# A nanobody on the helical face of a DUF4333 domain

The most distinctive residue of this site is a phenylalanine, the target's Phe98, exposed on a helix and flanked by Leu102 of the same helix and by Leu39 and Leu43 of another. The target is a DUF4333 domain-containing protein from a Thermoleophilaceae bacterium, and the binder is a nanobody. Every structure and every binding outcome described here was computed; none was measured in a laboratory.

Target sequence: MTDHKKLRASGMAAALALALGLAACGGEKTDVSKPVEELNTSLKATGVTLDCPKEVDGGAGTDFECTFKGPGGDQKTTLTIKKQGDDLTVDGKDQKQFQTALEKSLGE

Starting nanobody sequence: EVQLVESGGGLVQTGDSLRLSCAASGSISSNDSMAWFRQAPGKQRELVARVVFGNIPLYADFAKVRFTISRDTAKQTVYLQMSSLRPEDTAVYYCAVFTRDGDYWGQGTQVTVSS

Folding the sequences together gives this model.
């Protein structure tokens, strides 16, 4: 009954692995905190901040949602992960939508 | 460290145009924000225009119609085209760069608009 050993380990490991497996099976994760911090440097003293997740599930080409927070109210925008050689950046997926969201968050 | 040199100020008449330039020496990122501020005598320094995210202009309300900010990233230079100048635009105009490592300011260039 060698398969009982596998089932026992799978039973306990499957319960913990399902909890950890959702986190571990998330695939590639990208820490976008540094490129987002660079965007927020660009916003210093404007009254607007860009609020994004610290990590994104996915690599280059992955879209993720951020929020401009400012005196005009919260405005959602979508960014995309870009890699150019070793450089990690994030850009607005649609430049016009990104600029419009920024302008609305300023109250303009 | 970053040093900023403004130029293009001077004495002009109401209705004239002026173009201000500010060149940064030292290394700045294209995502670092460059801006023009102004300070009239007896008033607090105020934003005129700012470029964020490399090329997105933001304007103070008073500047939206008459002023245009632009940036030459290769030259690390920001420009302020001022049109239809009025006596109330008389001020010292300051260039600024906002970076992760600090905020840098030029010495200012005087703009005087006479009647």
């Amino acid at each position: 009954m060698t398969d009982h050993k596998k089932l026992r380990a799978s039973g306990m490991a499957a319960a913990l692995a399902l909890a950890l497996g959702l986190a571990a099976c998330g695939g590639e994760k990208t820490d976008v905190s540094k490129p987002v911090e660079e965007l927020n440097t660009s916003l210093k003293a404007t009254g607007v901040t860009l609020d994004c997740p610290k990590e994104v599930d996915g690599g280059a080409g992955t879209d993720f949602e951020c929020t401009f927070k400012g005196p005009g109210g919260d405005q959602k925008t979508t960014l995309t992960i870009k890699k150019q050689g070793d450089d990690l950046t994030v850009d607005g997926k649609d430049q016009k939508q990104f600029q419009t969201a920024l302008e609305k968050s300023l109250g303009e | 460290e970053v040093q900023l040199v403004e130029s293009g100020g001077g004495l002009v008449q109401t209705g004239d145009s002026l173009r201000l330039s500010c060149a940064a020496s030292g290394s700045i990122s294209s995502n670092d924000s460059m801006a023009w501020f102004r300070q009239a005598p007896g008033k607090q320094r105020e934003l005129v225009a700012r470029v964020v995210f490399g090329n997105i202009p933001l304007y103070a309300d008073f500047a939206k119609v008459r002023f245009t900010i632009s940036r030459d990233t290769a030259k690390q230079t920001v420009y302020l085209q001022m049109s239809s100048l009025r006596p109330e635009d008389t001020a010292v105009y300051y260039c600024a760069v906002f970076t992760r490592d600090g905020d840098y300011w030029g010495q200012g260039t005087q703009v005087t608009v006479s009647s």

Residues in both chains are numbered sequentially along the sequences shown, not by an antibody scheme.

In the starting model, the nanobody's CDR2 covered the greasy patch. Its Phe53 reached both helices, Ile56 sat against the target's Phe98 and Gln99, and Leu58 lay against Leu102 and Leu106. Around this patch the chemistry was polar. CDR1 met the target's Ser42, while CDR3 approached Lys44, in the loop after the first helix, and Glu37, within that helix. Each round below tested mutations on the working design, the best version so far.

## The greasy patch and the Lys44 loop

Round 1 combined V52H and F53Y, both in CDR2, and was predicted to impair binding severely, so the starting design remained the working design. Val52 had rested on the target's Ser42. Phe53 had filled the space among Leu39, Ser42, Leu43, Phe68, Phe98 and Leu102, and its backbone had hydrogen-bonded to Ser42. Neither new side chain could be placed reliably. Both mutations brought polar groups towards a largely nonpolar surface, which may be why the pair fared badly, though the two effects cannot be separated.

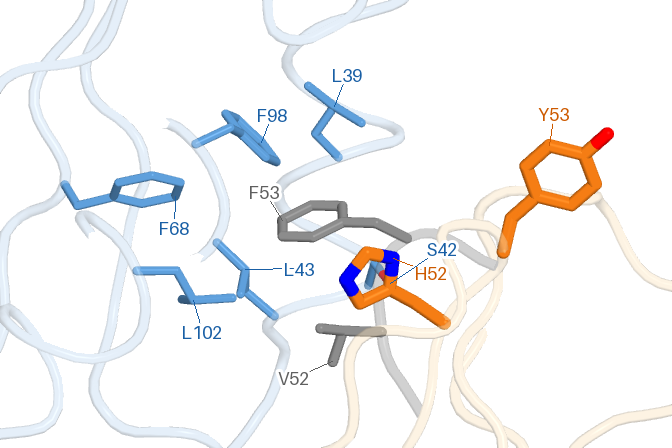
V52H and F53Y, with the new side chains in orange laid over the earlier pose, the old ones in gray, and the target's Leu39, Ser42, Leu43, Phe68, Phe98 and Leu102 in blue. These views use one predicted model apiece and draw its polar contacts as dashes; a bond that most other predictions lack is treated as absent in the text.

Round 2 paired L58G in CDR2 with D103P in CDR3. The pair was predicted to diminish binding, and the working design was kept. Leu58 had covered the target's Leu102 and Leu106, while Asp103 had formed a salt bridge with Lys44. The model gave no dependable position for either replacement. Glycine has no side chain to cover leucines and proline carries no charge to pair with lysine, so both losses probably counted, in unknown proportion.

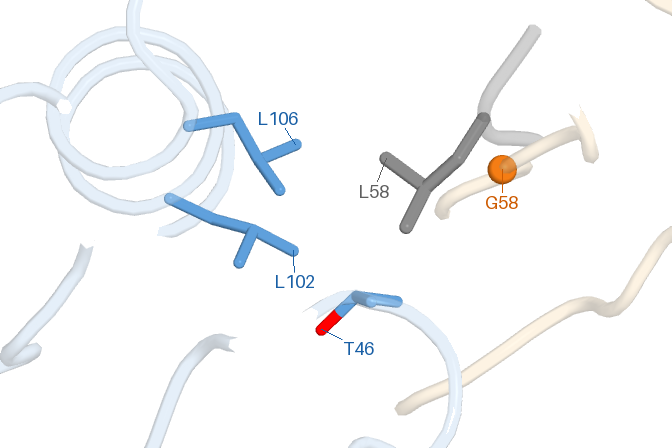
L58G, shown with the target's Thr46, Leu102 and Leu106.

In round 3, N55L in CDR2 came with T99M in CDR3. Binding was again predicted to be impaired, and nothing was carried forward. Asn55 had made only slight contact with the target's Gln95, and Thr99 had offered a backbone hydrogen bond to Lys44. The variant's contacts could not be modelled with confidence. One plausible reason is that leucine and methionine added greasy bulk where the neighbors, Gln95 and Lys44, are polar.

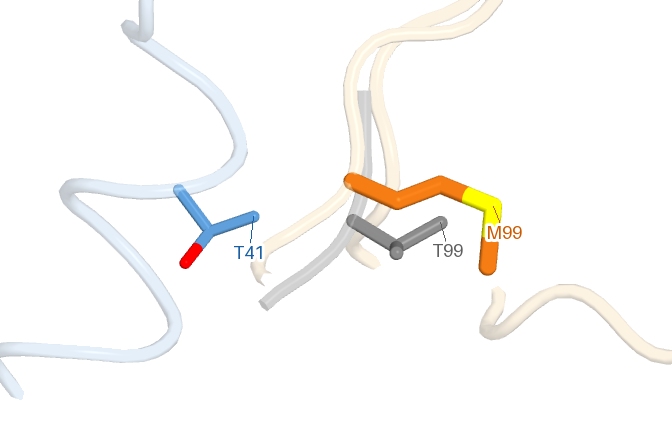
T99M, shown with the target's Thr41.

## The Asp91 edge and the loop beyond Ser42

Round 4 tried N55R in CDR2 and F98H in CDR3. Together they were predicted to boost binding greatly, and both entered the working design. Arg55 gained a salt bridge with the target's Asp91 and a hydrogen bond to Gln95, where Asn55 had done little. The binder's own Phe98 had leaned on Lys44; His98 made only light contact with Thr41 and Ala45. Arg50 also lost its hydrogen bond to the backbone of Lys44. The new charge pair at Asp91 is the likeliest source of the gain, but the share owed to F98H is unknown.

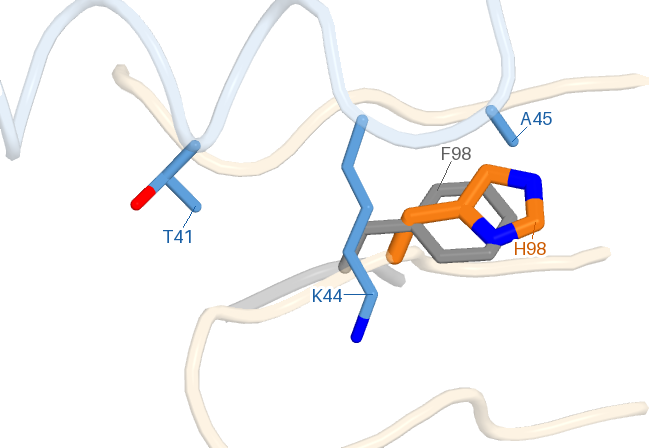
F98H in the binder, shown with the target's Thr41, Lys44 and Ala45.

Round 5 tested R50Y and I56S, both in CDR2. The combination was predicted to diminish binding sharply, and the working design stood. Arg50 now only grazed the target's Lys44, Ala45 and Thr46, whereas Ile56 was firmly seated on Phe98, Gln99 and Leu102. Neither substitute had a trustworthy placement. Serine is smaller and more polar than isoleucine, so poorer cover over the target's Phe98 is a reasonable suspicion; the part played by R50Y is unclear.

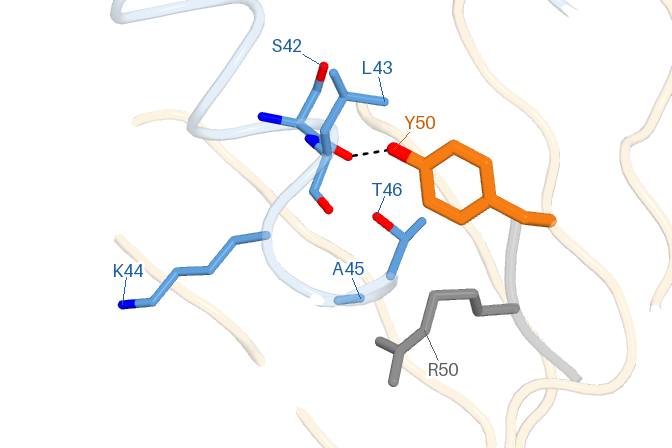
R50Y, shown with the target's Ser42, Leu43, Lys44, Ala45 and Thr46.

## The Ser42 and Glu38 side of the helix

In round 6 the mutations were S33G in CDR1 and G102L in CDR3. They were predicted to impair binding by a wide margin and were not kept. Ser33 had sat closely against the target's Ser42; Gly33 made only faint contact with Thr41 and Ser42. At position 102, both glycine and leucine merely brushed Lys44. Losing the serine side chain may have cost something, but such modest contact changes do not account for so large a predicted drop.

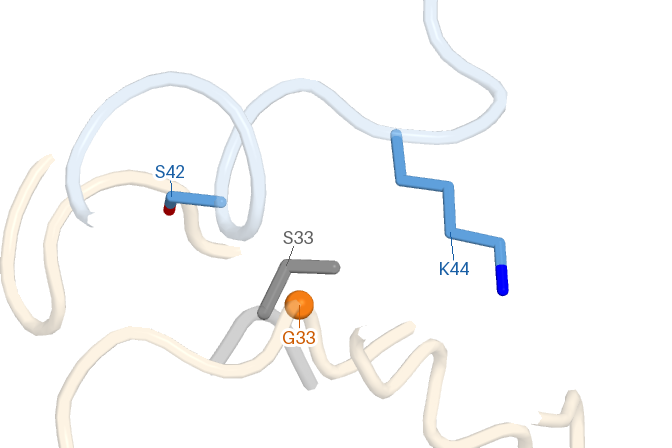
S33G, shown with the target's Ser42 and Lys44.

Round 7 joined N31D in CDR1 to R100P in CDR3, and binding was predicted to be greatly diminished. The working design did not change. In it, Asn31 lay against the target's Glu38 and made backbone hydrogen bonds to Ser42, while Arg100 formed a salt bridge with Glu38. The new residues had no reliable modelled contacts. Both swaps made the surroundings of an acidic residue less favorable in charge, one by adding a negative group and the other by removing a positive one, which probably hurt.

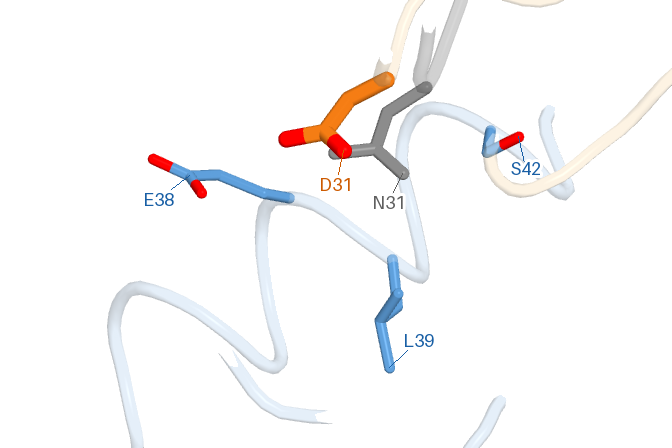
N31D, shown with the target's Glu38, Leu39 and Ser42.

Round 8 returned to the greasy patch with F53N, alongside H98Q in CDR3. The two were predicted to impair binding severely, and the previous version was retained. Phe53 still covered the target's Leu39, Ser42, Leu43, Phe98 and Leu102, while His98 did no more than skim Thr41 and Ala45. The variant could not be positioned with confidence. Asparagine is smaller and polar, a poor substitute for an aromatic ring over leucines and phenylalanine, so F53N is the likelier culprit, though H98Q was not tested alone.

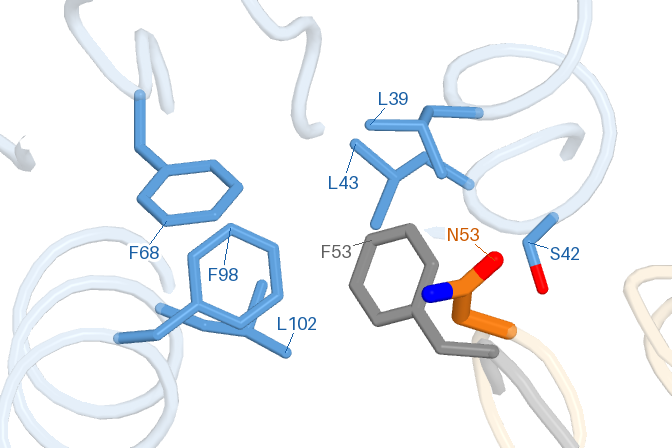
F53N, laid over the earlier pose, with the target's Leu39, Ser42, Leu43, Phe68, Phe98 and Leu102.

Round 9 put N31F in CDR1 together with R100A in CDR3. Predicted binding fell steeply, and neither mutation was adopted. Phe31 kept all the listed contacts of Asn31, both those with the target's Glu38 and the backbone hydrogen bonds to Ser42. Ala100, however, only touched Thr41 and Lys44 lightly, so the salt bridge from Arg100 to Glu38 was gone. The one between the binder's Asp103 and Lys44 vanished too. Losing two charge pairs offers a plausible explanation, without clearing N31F.

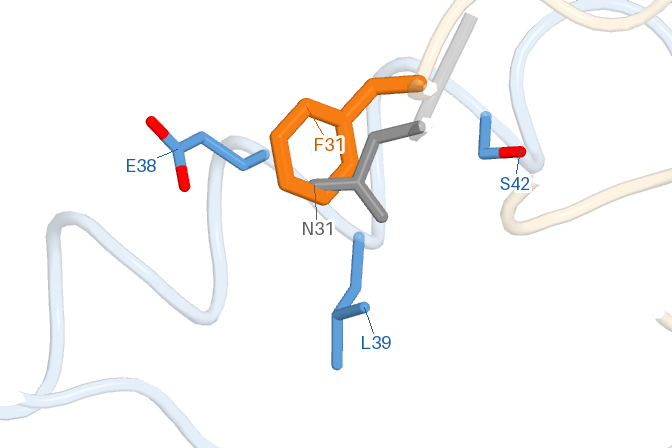
N31F, shown with the target's Glu38, Leu39 and Ser42.

Round 10 changed D32L in CDR1 and R100S in CDR3, and was predicted to diminish binding drastically; the working design carried on unaltered. Asp32 had only slight contact with the target's Thr41 and Ser42, and Leu32 had no steady contact at all. Ser100 grazed Thr41 but could not replace the arginine's salt bridge with Glu38. The whole pose shifted, and Asn31 and Ser33 lost contacts with Glu38 and Ser42. The missing positive charge may have contributed, but D32L could equally have disturbed the fit.

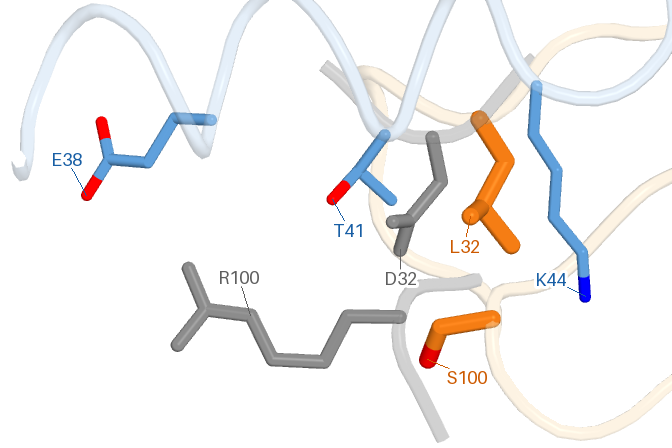
D32L and R100S, shown with the target's Glu38, Thr41 and Lys44.

## CDR2 from Ser42 to Asp91

Round 11 combined V52T and R55I. The pair was predicted to impair binding severely, and the working design kept its valine and arginine. Val52 had rested on the target's Ser42, and Arg55 had held Asp91 through a salt bridge and Gln95 through a hydrogen bond. No dependable contacts emerged for the replacements. Isoleucine cannot pair with an acidic residue, which probably explains part of the loss; the contribution of V52T remains open.

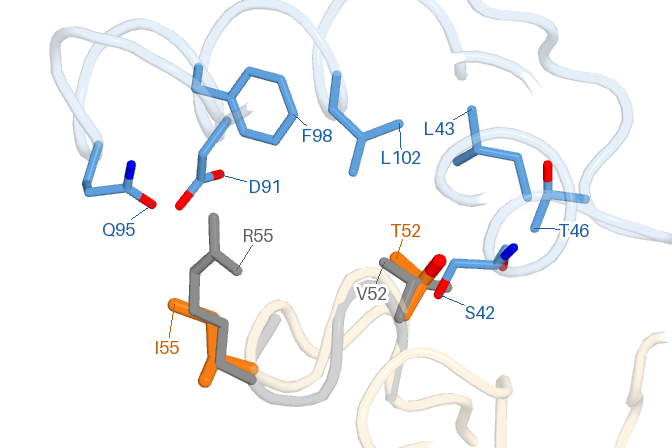
V52T and R55I, laid over the earlier pose, with the target's Ser42, Leu43, Thr46, Asp91, Gln95, Phe98 and Leu102.

## CDR1 and CDR3 over Thr41 and Lys44

Round 12 introduced D32N in CDR1 and G102D in CDR3. They were predicted to improve binding, and both joined the working design. The contacts scarcely moved: Asn32 still skimmed the target's Thr41, without Asp32's faint touch on Ser42, and Asp102 brushed Lys44 much as Gly102 had. An acidic group near that lysine may be favorable, but no salt bridge appeared, and the contacts alone do not explain the gain.

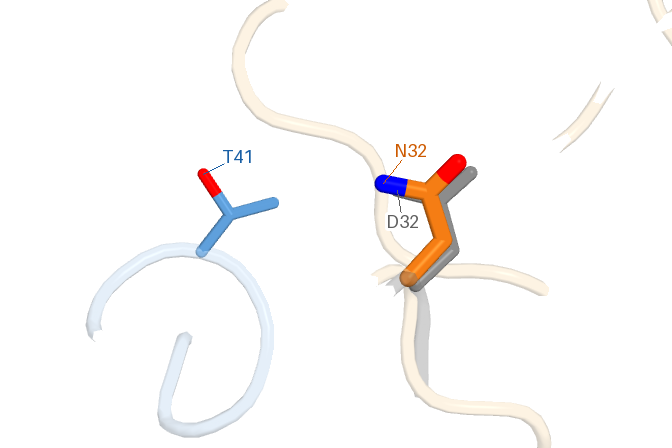
D32N, shown with the target's Thr41.

## The patch again, and its borders

Round 13 tested F53I with T99Q, and binding was predicted to be greatly impaired, leaving the working design in place. Phe53 was covering the target's Leu39, Ser42, Leu43 and Phe98, and Thr99 was supplying its backbone hydrogen bond to Lys44. Neither new residue could be located reliably. Isoleucine is nonpolar but lacks an aromatic ring, which suggests that greasiness alone may not suffice at position 53; T99Q may also have contributed.

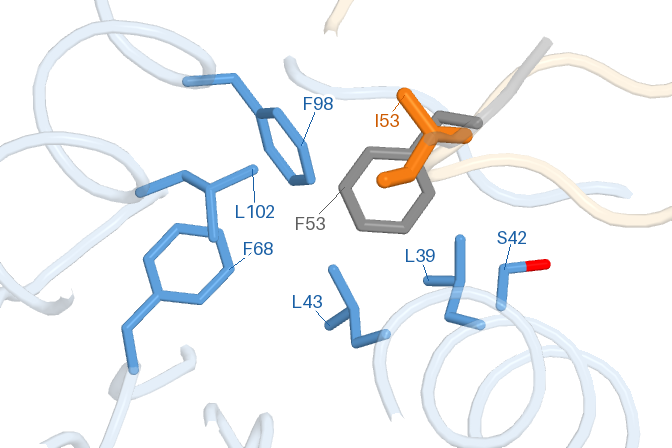
F53I, shown with the target's Leu39, Ser42, Leu43, Phe68, Phe98 and Leu102.

Round 14 paired two conservative CDR2 mutations, R50K and I56L. Even so, they were predicted to diminish binding sharply, and neither was kept. Arg50 had settled against the target's Thr46, and Ile56 against Phe98 and Gln99. The model could not settle the variant's contacts. Charge and greasiness were both preserved, so the cause may lie in side-chain shape, but the contacts give no firm answer.

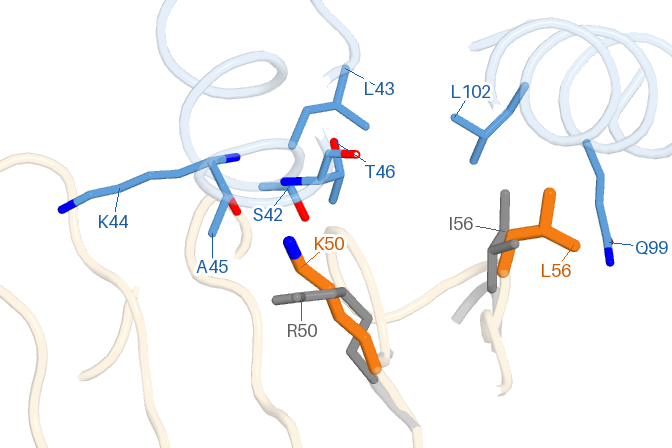
R50K and I56L, laid over the earlier pose, with the target's Ser42, Leu43, Lys44, Ala45, Thr46, Gln99 and Leu102.

## Asn31, Glu38 and the neighboring patch

Round 15 brought N31D in CDR1 together with F53L in CDR2. It was predicted to impair binding severely, and the working design survived intact. Asp31 placed a negative charge near the target's Glu38 and kept only part of the backbone hydrogen bonding to Ser42. Leu53 still covered Leu39, Leu43 and Phe98, but no longer Ser42. Nearby, Arg50 came away from Thr46, Val52 moved from Ser42 to Leu43, and Thr99 lost its hydrogen bond to Lys44. Charge repulsion and the missing aromatic ring are both credible causes.

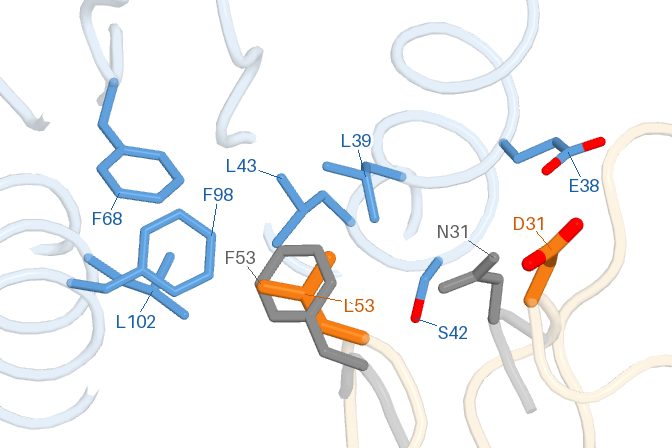
N31D and F53L, shown with the target's Glu38, Leu39, Ser42, Leu43, Phe68, Phe98 and Leu102.

Round 16 tried N31D with P57K in CDR2. This pair was predicted to diminish binding, and it was set aside. Asp31 kept the asparagine's contacts with the target's Glu38 and Ser42, but again brought like charges together. Lys57 gained only light contact with Gln99 and Glu103, where Pro57 had none, and Ser33 lost its place against Ser42. Repulsion at Glu38 is the simplest explanation, though P57K cannot be ruled out.

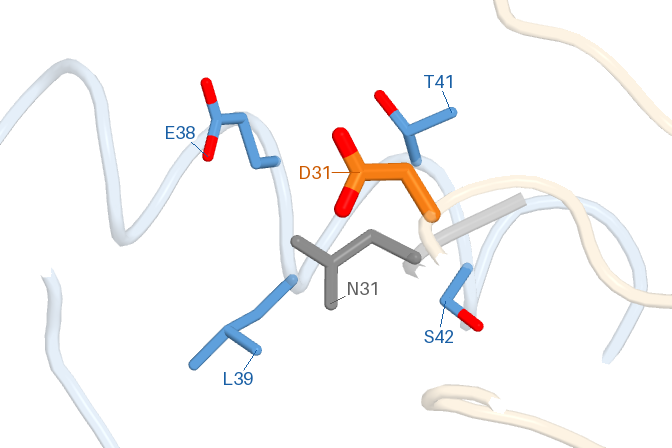
N31D, shown with the target's Glu38, Leu39, Thr41 and Ser42.

The overall best was therefore the design from round 12, carrying N55R, F98H, D32N and G102D. It was predicted to bind far better than the starting nanobody.

Final nanobody sequence: EVQLVESGGGLVQTGDSLRLSCAASGSISSNNSMAWFRQAPGKQRELVARVVFGRIPLYADFAKVRFTISRDTAKQTVYLQMSSLRPEDTAVYYCAVHTRDDDYWGQGTQVTVSS

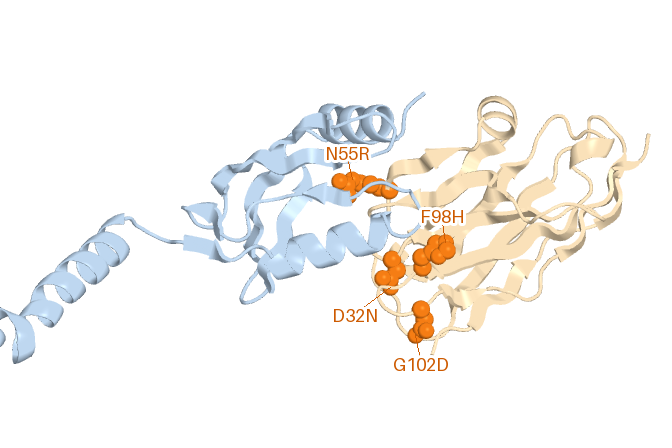
The whole final complex, with the target in pale blue, the binder in pale orange, and the side chains that differ from the start as orange spheres.

## What this target wants from a binder

The predictions favor a nonpolar CDR2 center over the target's Leu39, Leu43 and Phe98. Phenylalanine at position 53 is the clearest preference: tyrosine, asparagine, isoleucine and leucine all accompanied severe predicted losses, though always beside another mutation. Ile56 and Leu58 extend that cover, and Val52 and Ser33 fit against Ser42; their replacements also fared worse, again only in pairs.

Around the patch, the predictions favor matching charge. Arginine at position 55 suits Asp91, and Asp103 suits Lys44. At position 31, asparagine looks safer than aspartate, which sits poorly beside Glu38. Arginine at position 100 is worth keeping: proline, alanine and serine all came with large predicted losses, although its salt bridge with Glu38 is not among the final model's listed contacts. Arg50 and Thr99 also tolerated no tested change, for reasons less clear.

What to avoid, then, is polarity or lost bulk over the greasy patch, and negative charge next to Glu38. The asparagine at 32, histidine at 98 and aspartate at 102 belong to the best predicted design, but their separate contributions remain unknown.